Scientist: A glutamate on one of the target's helices faces the first two binding loops of this nanobody. The target is an enoyl-CoA hydratase from Actinomycetes: MADSAADQPHLLVTRDGPVLNVTFNRPHRLNAATAEMEEGIVGACATANTDETIRVVAFSGTTGTRPSFMAGADLDTFTELDTAEAVLEVEQHSEHTLAAIEGLRVPAVAVLDGPVIGQGALIAASCDILLAGPDVRFGFPIARTVGNCLTTRNLTRVTDLVGIPAAKSMIMRAKLFGTAELAQTGALSAVADSHAGLRELAGTVTAEIAALAPLTLSNTKRSLVRMREPGATNEDLVVQCYLSRDAREAAAAFREKRPAQWLGR

The starting nanobody, numbered sequentially rather than by an antibody scheme, is: QVQLVETGGGLVQPGGSLRLSCTASGFEFYYSRTTWYRQAPGKQRELVAVISSYRGRTNYTDSVRGRFTISRDNTKNMVYLQMNSLKPEDTAVYYCNVNGLLSWGQGTQVTVSS

Computed backbone of the complex, before any changes:
């Protein structure tokens, strides 16, 4: 491993029963995103997609002196972007990472604490269920800090989550939304009153999700992604769910007055 | 389903060469951080070589630097380890792994003996 904190893995991928935990591990840098983190996210998504016993993926950040989800991207690599091709390559890698989260066959839960900024907010916007602690700061102060702009695909992620007026305020006023302001947009599924309460809430919500019919959750998520394209349909996914073993299990469990045991197929 | 498969091992004399291959389904190596590891009998698994996704940057443990080359072929979606000037201490089972994957392949045995 490494001889110092700077040499620790940037991302921890661990398993707790049906929950795959993906934890940003640069607390000394407020978990600012690195290529290693994004590479690890892609691998973790592949793990979750190939192991049917994983029913939910949870994203969170380690806590240093203060809680943080992810406070932007590590700007050290920005100075290497001196051609259109280099810029587009970085954007392609970022897009691949965000698409991998959206492409998970199980729900993705973002456990938001402290700063959720730039790339961190995009990762959160790519998740399905957002839980927040009391001290979230969420936004895109890029007009103040970096001078870049979001792709149209990323603007879609943000506006789907918070609505166009909030997205304009986050970018055009460089405004960071606190937990209460973010909740008013409808983006948050639940809010905890403390950092410890947030961890408890995350445990409760992931357990709840893990107990639900996985194919229903997967196909709903895939359908929502499809809806971004005009004229998209999902009859194949609807038929898959109705003809599944889980649909038969639901009927049998109802007749036998027992809990259903979901296979995800 | 994602499955990592290592191939290319075998028996070789000291000074010889082998080329190991790592294949996978379900993701693209272009977007991944891939590491070759090795494990000799009775020893812990150790890092040998790394190739990153962005810019294809590579790094090597000191004992193989200059003799081994990690590379990626994006057209074939493969990662390789070219091993030259092989020594008996390179004898091990070699594994490729991808950052974020929790499972390992079976590995491929490399045996260097006269």

Colleague: That is target Glu39, which forms a salt bridge with binder Arg33. Every structure and binding outcome here is a prediction, with no affinity measurement behind it. Each trial mutates the parent, the best binder so far.

Scientist: The first trial changes serine 53 to glycine and leucine 101 to proline. The serine hydrogen-bonds to target Glu39, and the leucine rests on Gly43 and Ala46. Could this weaken the interaction?

Colleague: Yes, it likely weakens it greatly, so the parent stays. No reliable pose emerges. Proline may distort CDR3, though the two mutations are not separated here.

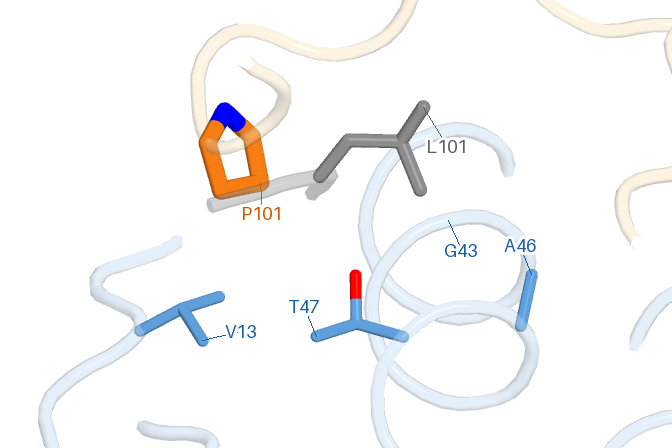
Leucine 101 to proline near target Gly43 and Ala46, with the old side chain gray, the new one orange and target residues blue. These views use one predicted model apiece and draw its polar contacts as dashes; only those that persist from model to model count as bonds in the text.

Scientist: How does serine 53 to glycine rank when paired with serine 32 to valine? Ser32 only grazes target Glu39.

Colleague: Plainly above the parent in predicted binding, so both carry forward. Val32 packs against target Val42, plausibly a useful hydrophobic contact, and Gly53 keeps the backbone hydrogen bond to Glu39. Binder Tyr30 gains a hydrogen bond to His93, while CDR3 loses some contacts. Glycine is evidently tolerated, which casts suspicion on the earlier proline.

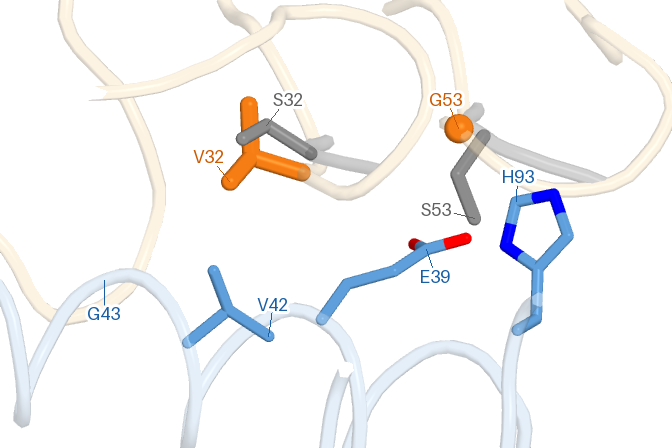
Serine 53 to glycine and serine 32 to valine, with target Glu39 and Val42.

Scientist: Is binding enhanced by tyrosine 31 to tryptophan with glycine 53 to aspartate? The tyrosine hydrogen-bonds to target Gln92 and lies against His93 and His96, while the glycine's backbone binds Glu39.

Colleague: No, it is predicted to fall sharply, with no dependable pose. Aspartate might repel Glu39, and tryptophan may be too bulky.

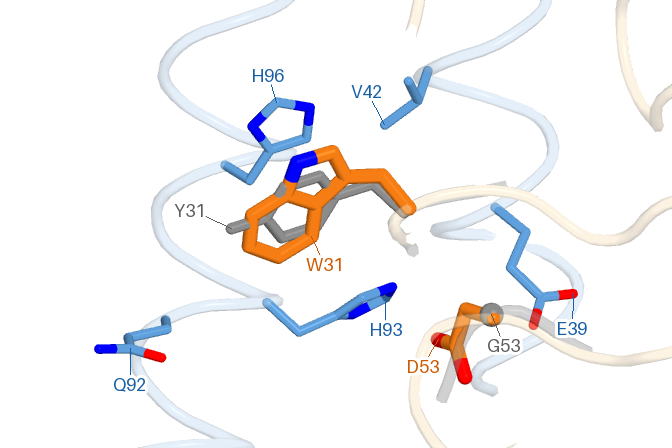
Tyrosine 31 to tryptophan and glycine 53 to aspartate, with target Glu39, Gln92, His93 and His96.

Scientist: Could arginine 55 to histidine with threonine 58 to arginine weaken it? Arg55 forms a salt bridge with target Glu80, and Thr58 has no lasting contact.

Colleague: Yes, the expected loss is large. His55 hydrogen-bonds to the backbone of target Thr77 and touches Phe78 and Thr79, while Arg58 finds no stable partner. Binder Arg55 and Arg57 no longer pair with Glu80, and losing that charge pairing may be the cost.

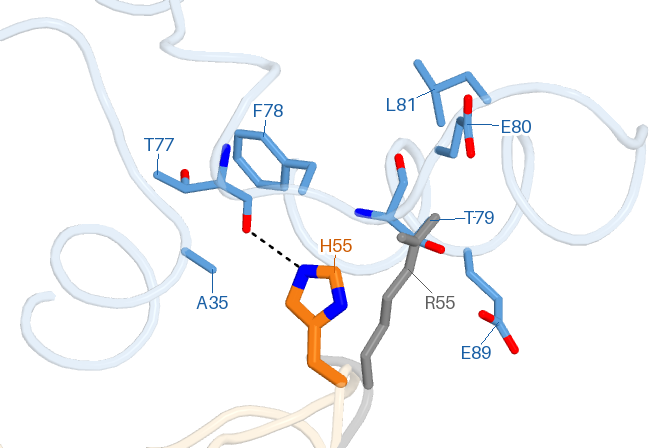
Arginine 55 to histidine, with target Thr77, Phe78, Thr79 and Glu80.

Scientist: Where does tyrosine 54 to glutamate with leucine 101 to isoleucine rank? The tyrosine packs against target Ala35, Glu89, Val90 and His93, and the leucine against Ala46.

Colleague: Far below the parent in the predictions, which cannot place it reliably. Trading a well-packed ring for a negative charge near target Glu89 seems unfavorable, though isoleucine may contribute.

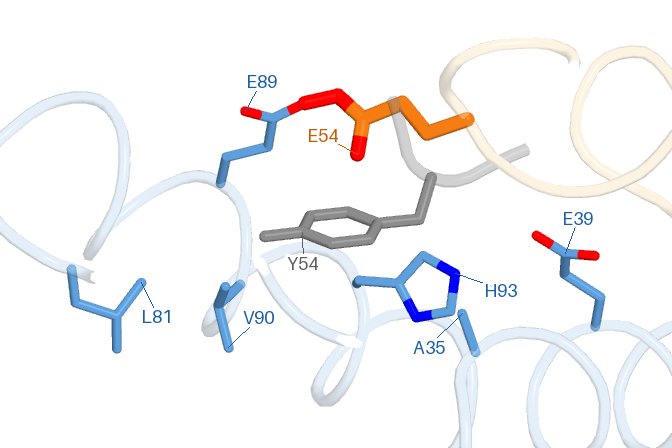
Tyrosine 54 to glutamate, with target Ala35, Glu89, Val90 and His93.

Scientist: Do tyrosine 31 to phenylalanine and valine 32 to proline improve binding? These positions contact the target's Gln92 and histidines, and its Val42, respectively.

Colleague: No, modelled binding is much diminished, and the pose is uncertain. Phenylalanine lacks the hydroxyl for hydrogen bonding, and proline could bend CDR1.

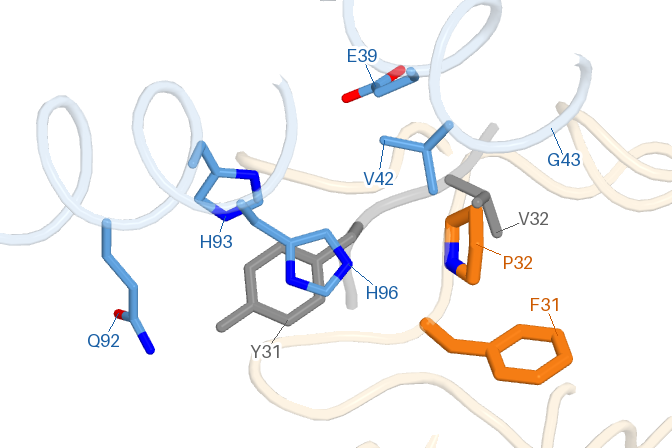
Tyrosine 31 to phenylalanine and valine 32 to proline, laid onto the parent's pose near target Val42 and Gln92.

Scientist: Might phenylalanine 29 to leucine with asparagine 99 to serine weaken the interaction? Phe29 has no persistent target contact, and Asn99 only brushes the helix from Glu36 to Ala44.

Colleague: Unlikely; it should strengthen it, and this becomes the parent. Leu29 remains out of contact and Ser99 still only skims the helix, so the contacts don't explain the gain.

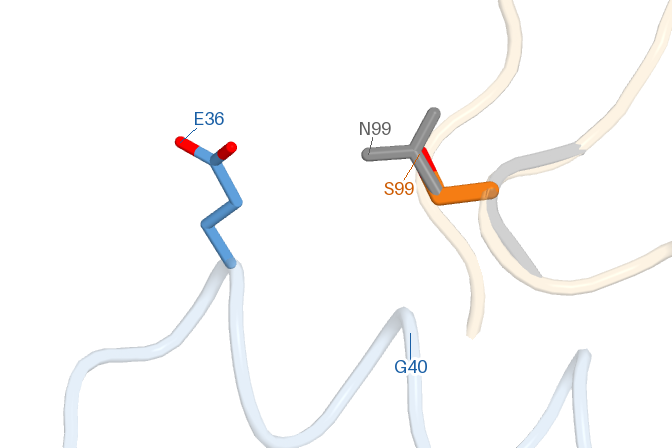
Asparagine 99 to serine, with target Glu36 and Gly40.

Scientist: How do you rank glycine 100 to proline with leucine 102 to aspartate? Both original residues make backbone hydrogen bonds to target Thr47, and the leucine packs against it and Val13.

Colleague: Far below the parent in computed binding, without a trustworthy pose. Proline has no backbone NH to donate, and aspartate brings charge to a hydrophobic contact. Either could be responsible.

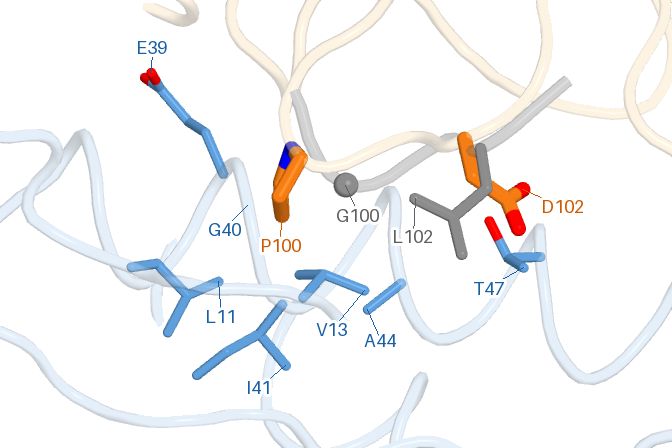
Glycine 100 to proline and leucine 102 to aspartate, laid onto the parent's pose near target Val13 and Thr47.

Scientist: Is binding enhanced by tyrosine 31 to asparagine with valine 32 to tyrosine? Tyr31 still meets target Gln92, His93 and His96, and Val32 meets Val42.

Colleague: No, a steep drop is predicted, with no convincing placement. Asparagine probably covers too little of the histidines, while a ring at 32 may crowd the helix.

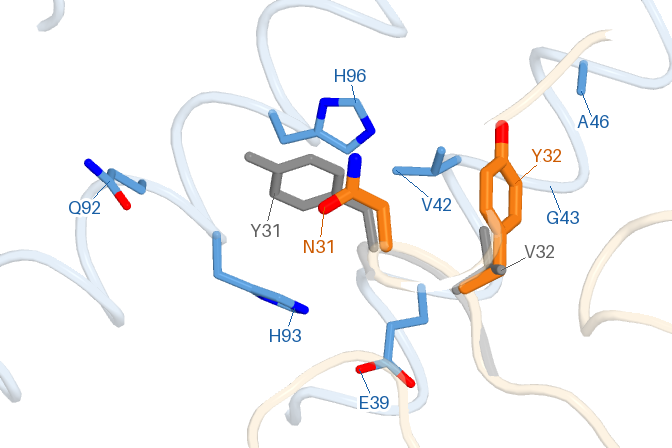
Tyrosine 31 to asparagine and valine 32 to tyrosine, with target Val42, Gln92, His93 and His96.

Scientist: Could threonine 34 to asparagine with serine 99 to leucine weaken it? Thr34 makes no regular target contact, and Ser99 lightly touches the helix around Gly40.

Colleague: Unlikely; predicted binding is plainly stronger, and both mutations are kept. Leu99 packs on target Glu36 and Gly40, while Asn34 has no steady partner. Binder Phe27 now reaches Ala46 and Glu28 hydrogen-bonds to His96, though Tyr30 loses its bond to His93. Leucine may cover the space that a glycine leaves on a helix, but its effect is not isolated.

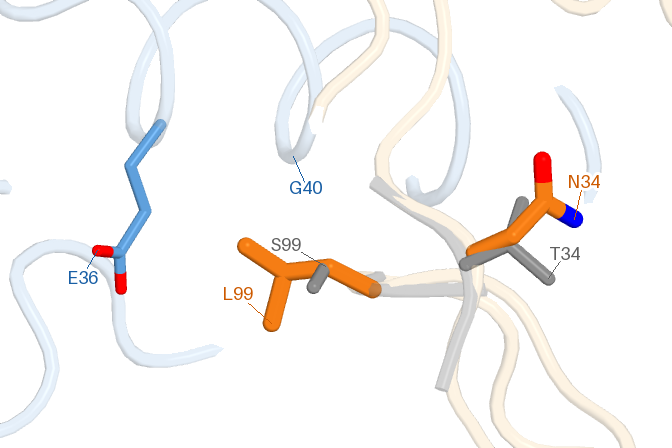
Serine 99 to leucine and threonine 34 to asparagine, with target Glu36 and Gly40.

Scientist: Where would tyrosine 30 to leucine with leucine 102 to isoleucine stand? Tyr30 grazes target His93, and Leu102 holds Val13 and Thr47.

Colleague: Far below the parent, by prediction. Leu30 has no steady contact. Ile102 keeps the packing and adds target Arg15, but loses the backbone bond to Thr47. Binder Glu28 and Leu101 lose hold of His96 and Ala46, although Val2 gains a backbone bond to Thr50. Branching nearer the backbone may shift CDR3.

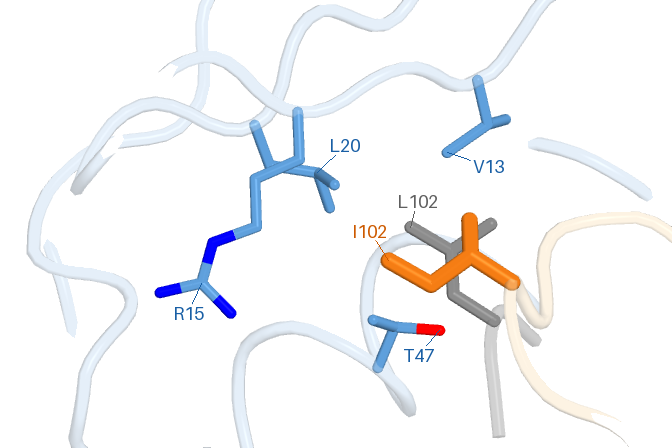
Leucine 102 to isoleucine, with target Val13, Arg15 and Thr47.

Scientist: Does tyrosine 31 to isoleucine with arginine 33 to tyrosine help? Tyr31 packs on target Gln92 and the histidines, while Arg33 lies against Glu36 and pairs with Glu39.

Colleague: No, expected binding is greatly diminished. Ile31 touches target Val42 and His96, and Tyr33 only Glu36. Binder Ser52 picks up a hydrogen bond to Glu39, probably a poor substitute for the salt bridge, and Glu28 loses its bond to His96.

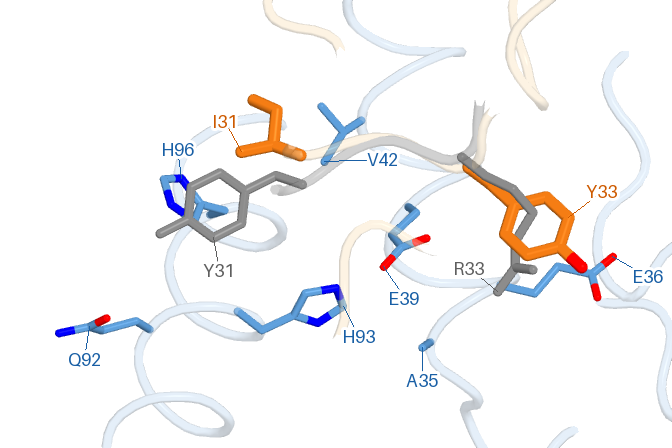
Tyrosine 31 to isoleucine and arginine 33 to tyrosine, with target Glu36, Glu39, Val42 and His96.

Scientist: Could glycine 53 to phenylalanine with asparagine 59 to glutamine weaken it? Gly53 bonds to target Glu39 through its backbone, and Asn59 just brushes Asp3.

Colleague: Yes, it likely weakens it severely. Gln59 has no stable contact. Phe53 keeps the bond and packs on target Glu39 and His93, but binder Tyr31 loses His93, Tyr54 loses Glu89, and Glu28 loses its bond to His96. The ring seems to displace its neighbors.

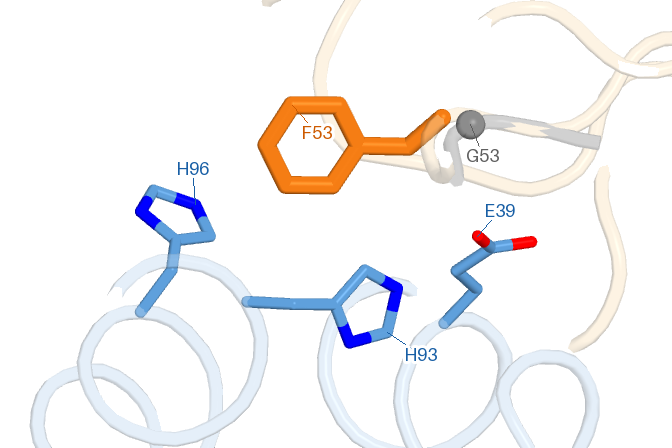
Glycine 53 to phenylalanine, with target Glu39, His93 and His96.

Scientist: How does valine 32 to glutamate with tyrosine 54 to arginine compare? The valine touches target Val42, and the tyrosine spans Ala35, Glu89, Val90 and His93.

Colleague: It ranks far below the parent in predicted binding, with no credible pose. Both mutations put charge where nonpolar surfaces packed, which nearby target glutamates apparently cannot offset.

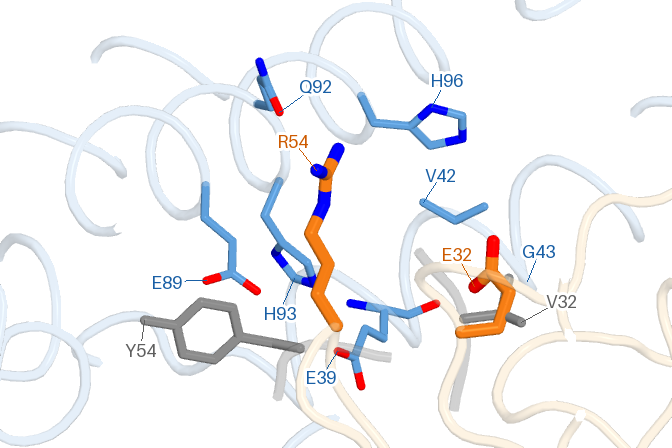
Valine 32 to glutamate and tyrosine 54 to arginine, laid onto the parent's pose near target Val42, Glu89 and His93.

Scientist: Is binding enhanced by arginine 55 to tyrosine with leucine 99 to lysine? Arg55 now pairs with target Glu89, and Leu99 covers Glu36 and Gly40.

Colleague: No, it is computed to be much weaker, and the pose is unresolved. Tyrosine cannot form the salt bridge, and lysine may be costly to bury against Gly40.

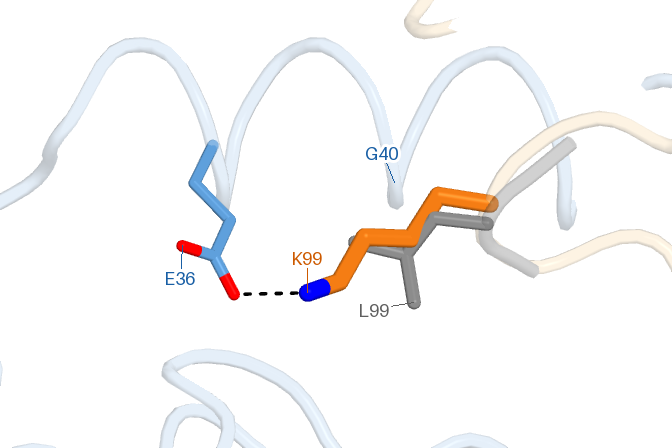
Leucine 99 to lysine, with target Glu36 and Gly40.

Scientist: Could phenylalanine 27 to methionine with glycine 53 to alanine weaken it? Phe27 rests on target Ala46, and Gly53 has its backbone bond to Glu39.

Colleague: Yes, the predicted loss is large. Met27 scarcely reaches Ala46. Ala53 keeps the bond and packs on Glu39, and binder Leu102 gains Leu20. However, binder Tyr31 loses His93, Tyr54 loses Ala35, and Glu28 loses its bond to His96. The resemblance to the Phe53 variant suggests that even a methyl crowds this spot, though methionine may share the blame.

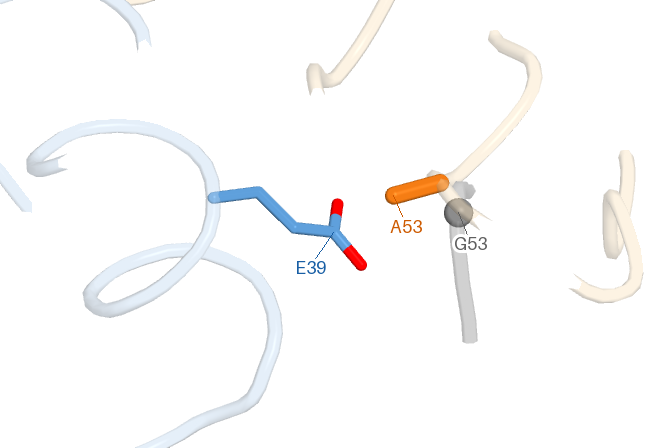
Glycine 53 to alanine, with target Glu39.

Scientist: Which design is best overall?

Colleague: The one from the tenth trial, with Leu29, Val32, Asn34, Gly53 and Leu99. It has a confidently modelled interface and is predicted to bind far better than the start: QVQLVETGGGLVQPGGSLRLSCTASGFELYYVRNTWYRQAPGKQRELVAVISGYRGRTNYTDSVRGRFTISRDNTKNMVYLQMNSLKPEDTAVYYCNVLGLLSWGQGTQVTVSS

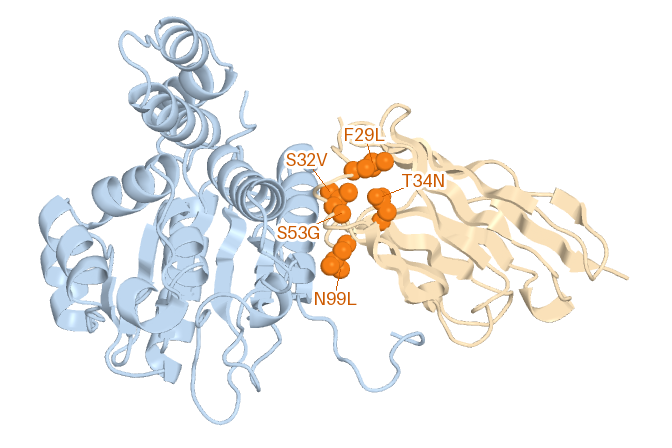
The final complex, target pale blue and binder pale orange, with side chains that differ from the start as orange spheres.

Scientist: So what does this target want from a binder?

Colleague: The predictions favor arginines at binder positions 33 and 55, pairing with target Glu39 and Glu89, and tyrosines at 31 and 54 around His93. They favor glycine at 53, close against Glu39, valine at 32 against Val42, and leucine at 99 over Gly40. Binder Phe27 and Leu101 cover Ala46, Glu28 bonds to His96, and Gly100 and Leu102 offer their backbones to Thr47.

They disfavor prolines in the contacting loops, charges in place of hydrophobic packing, added bulk at 53, and replacement of those tyrosines or arginines. Since the mutations come in pairs, each single-position preference remains an inference.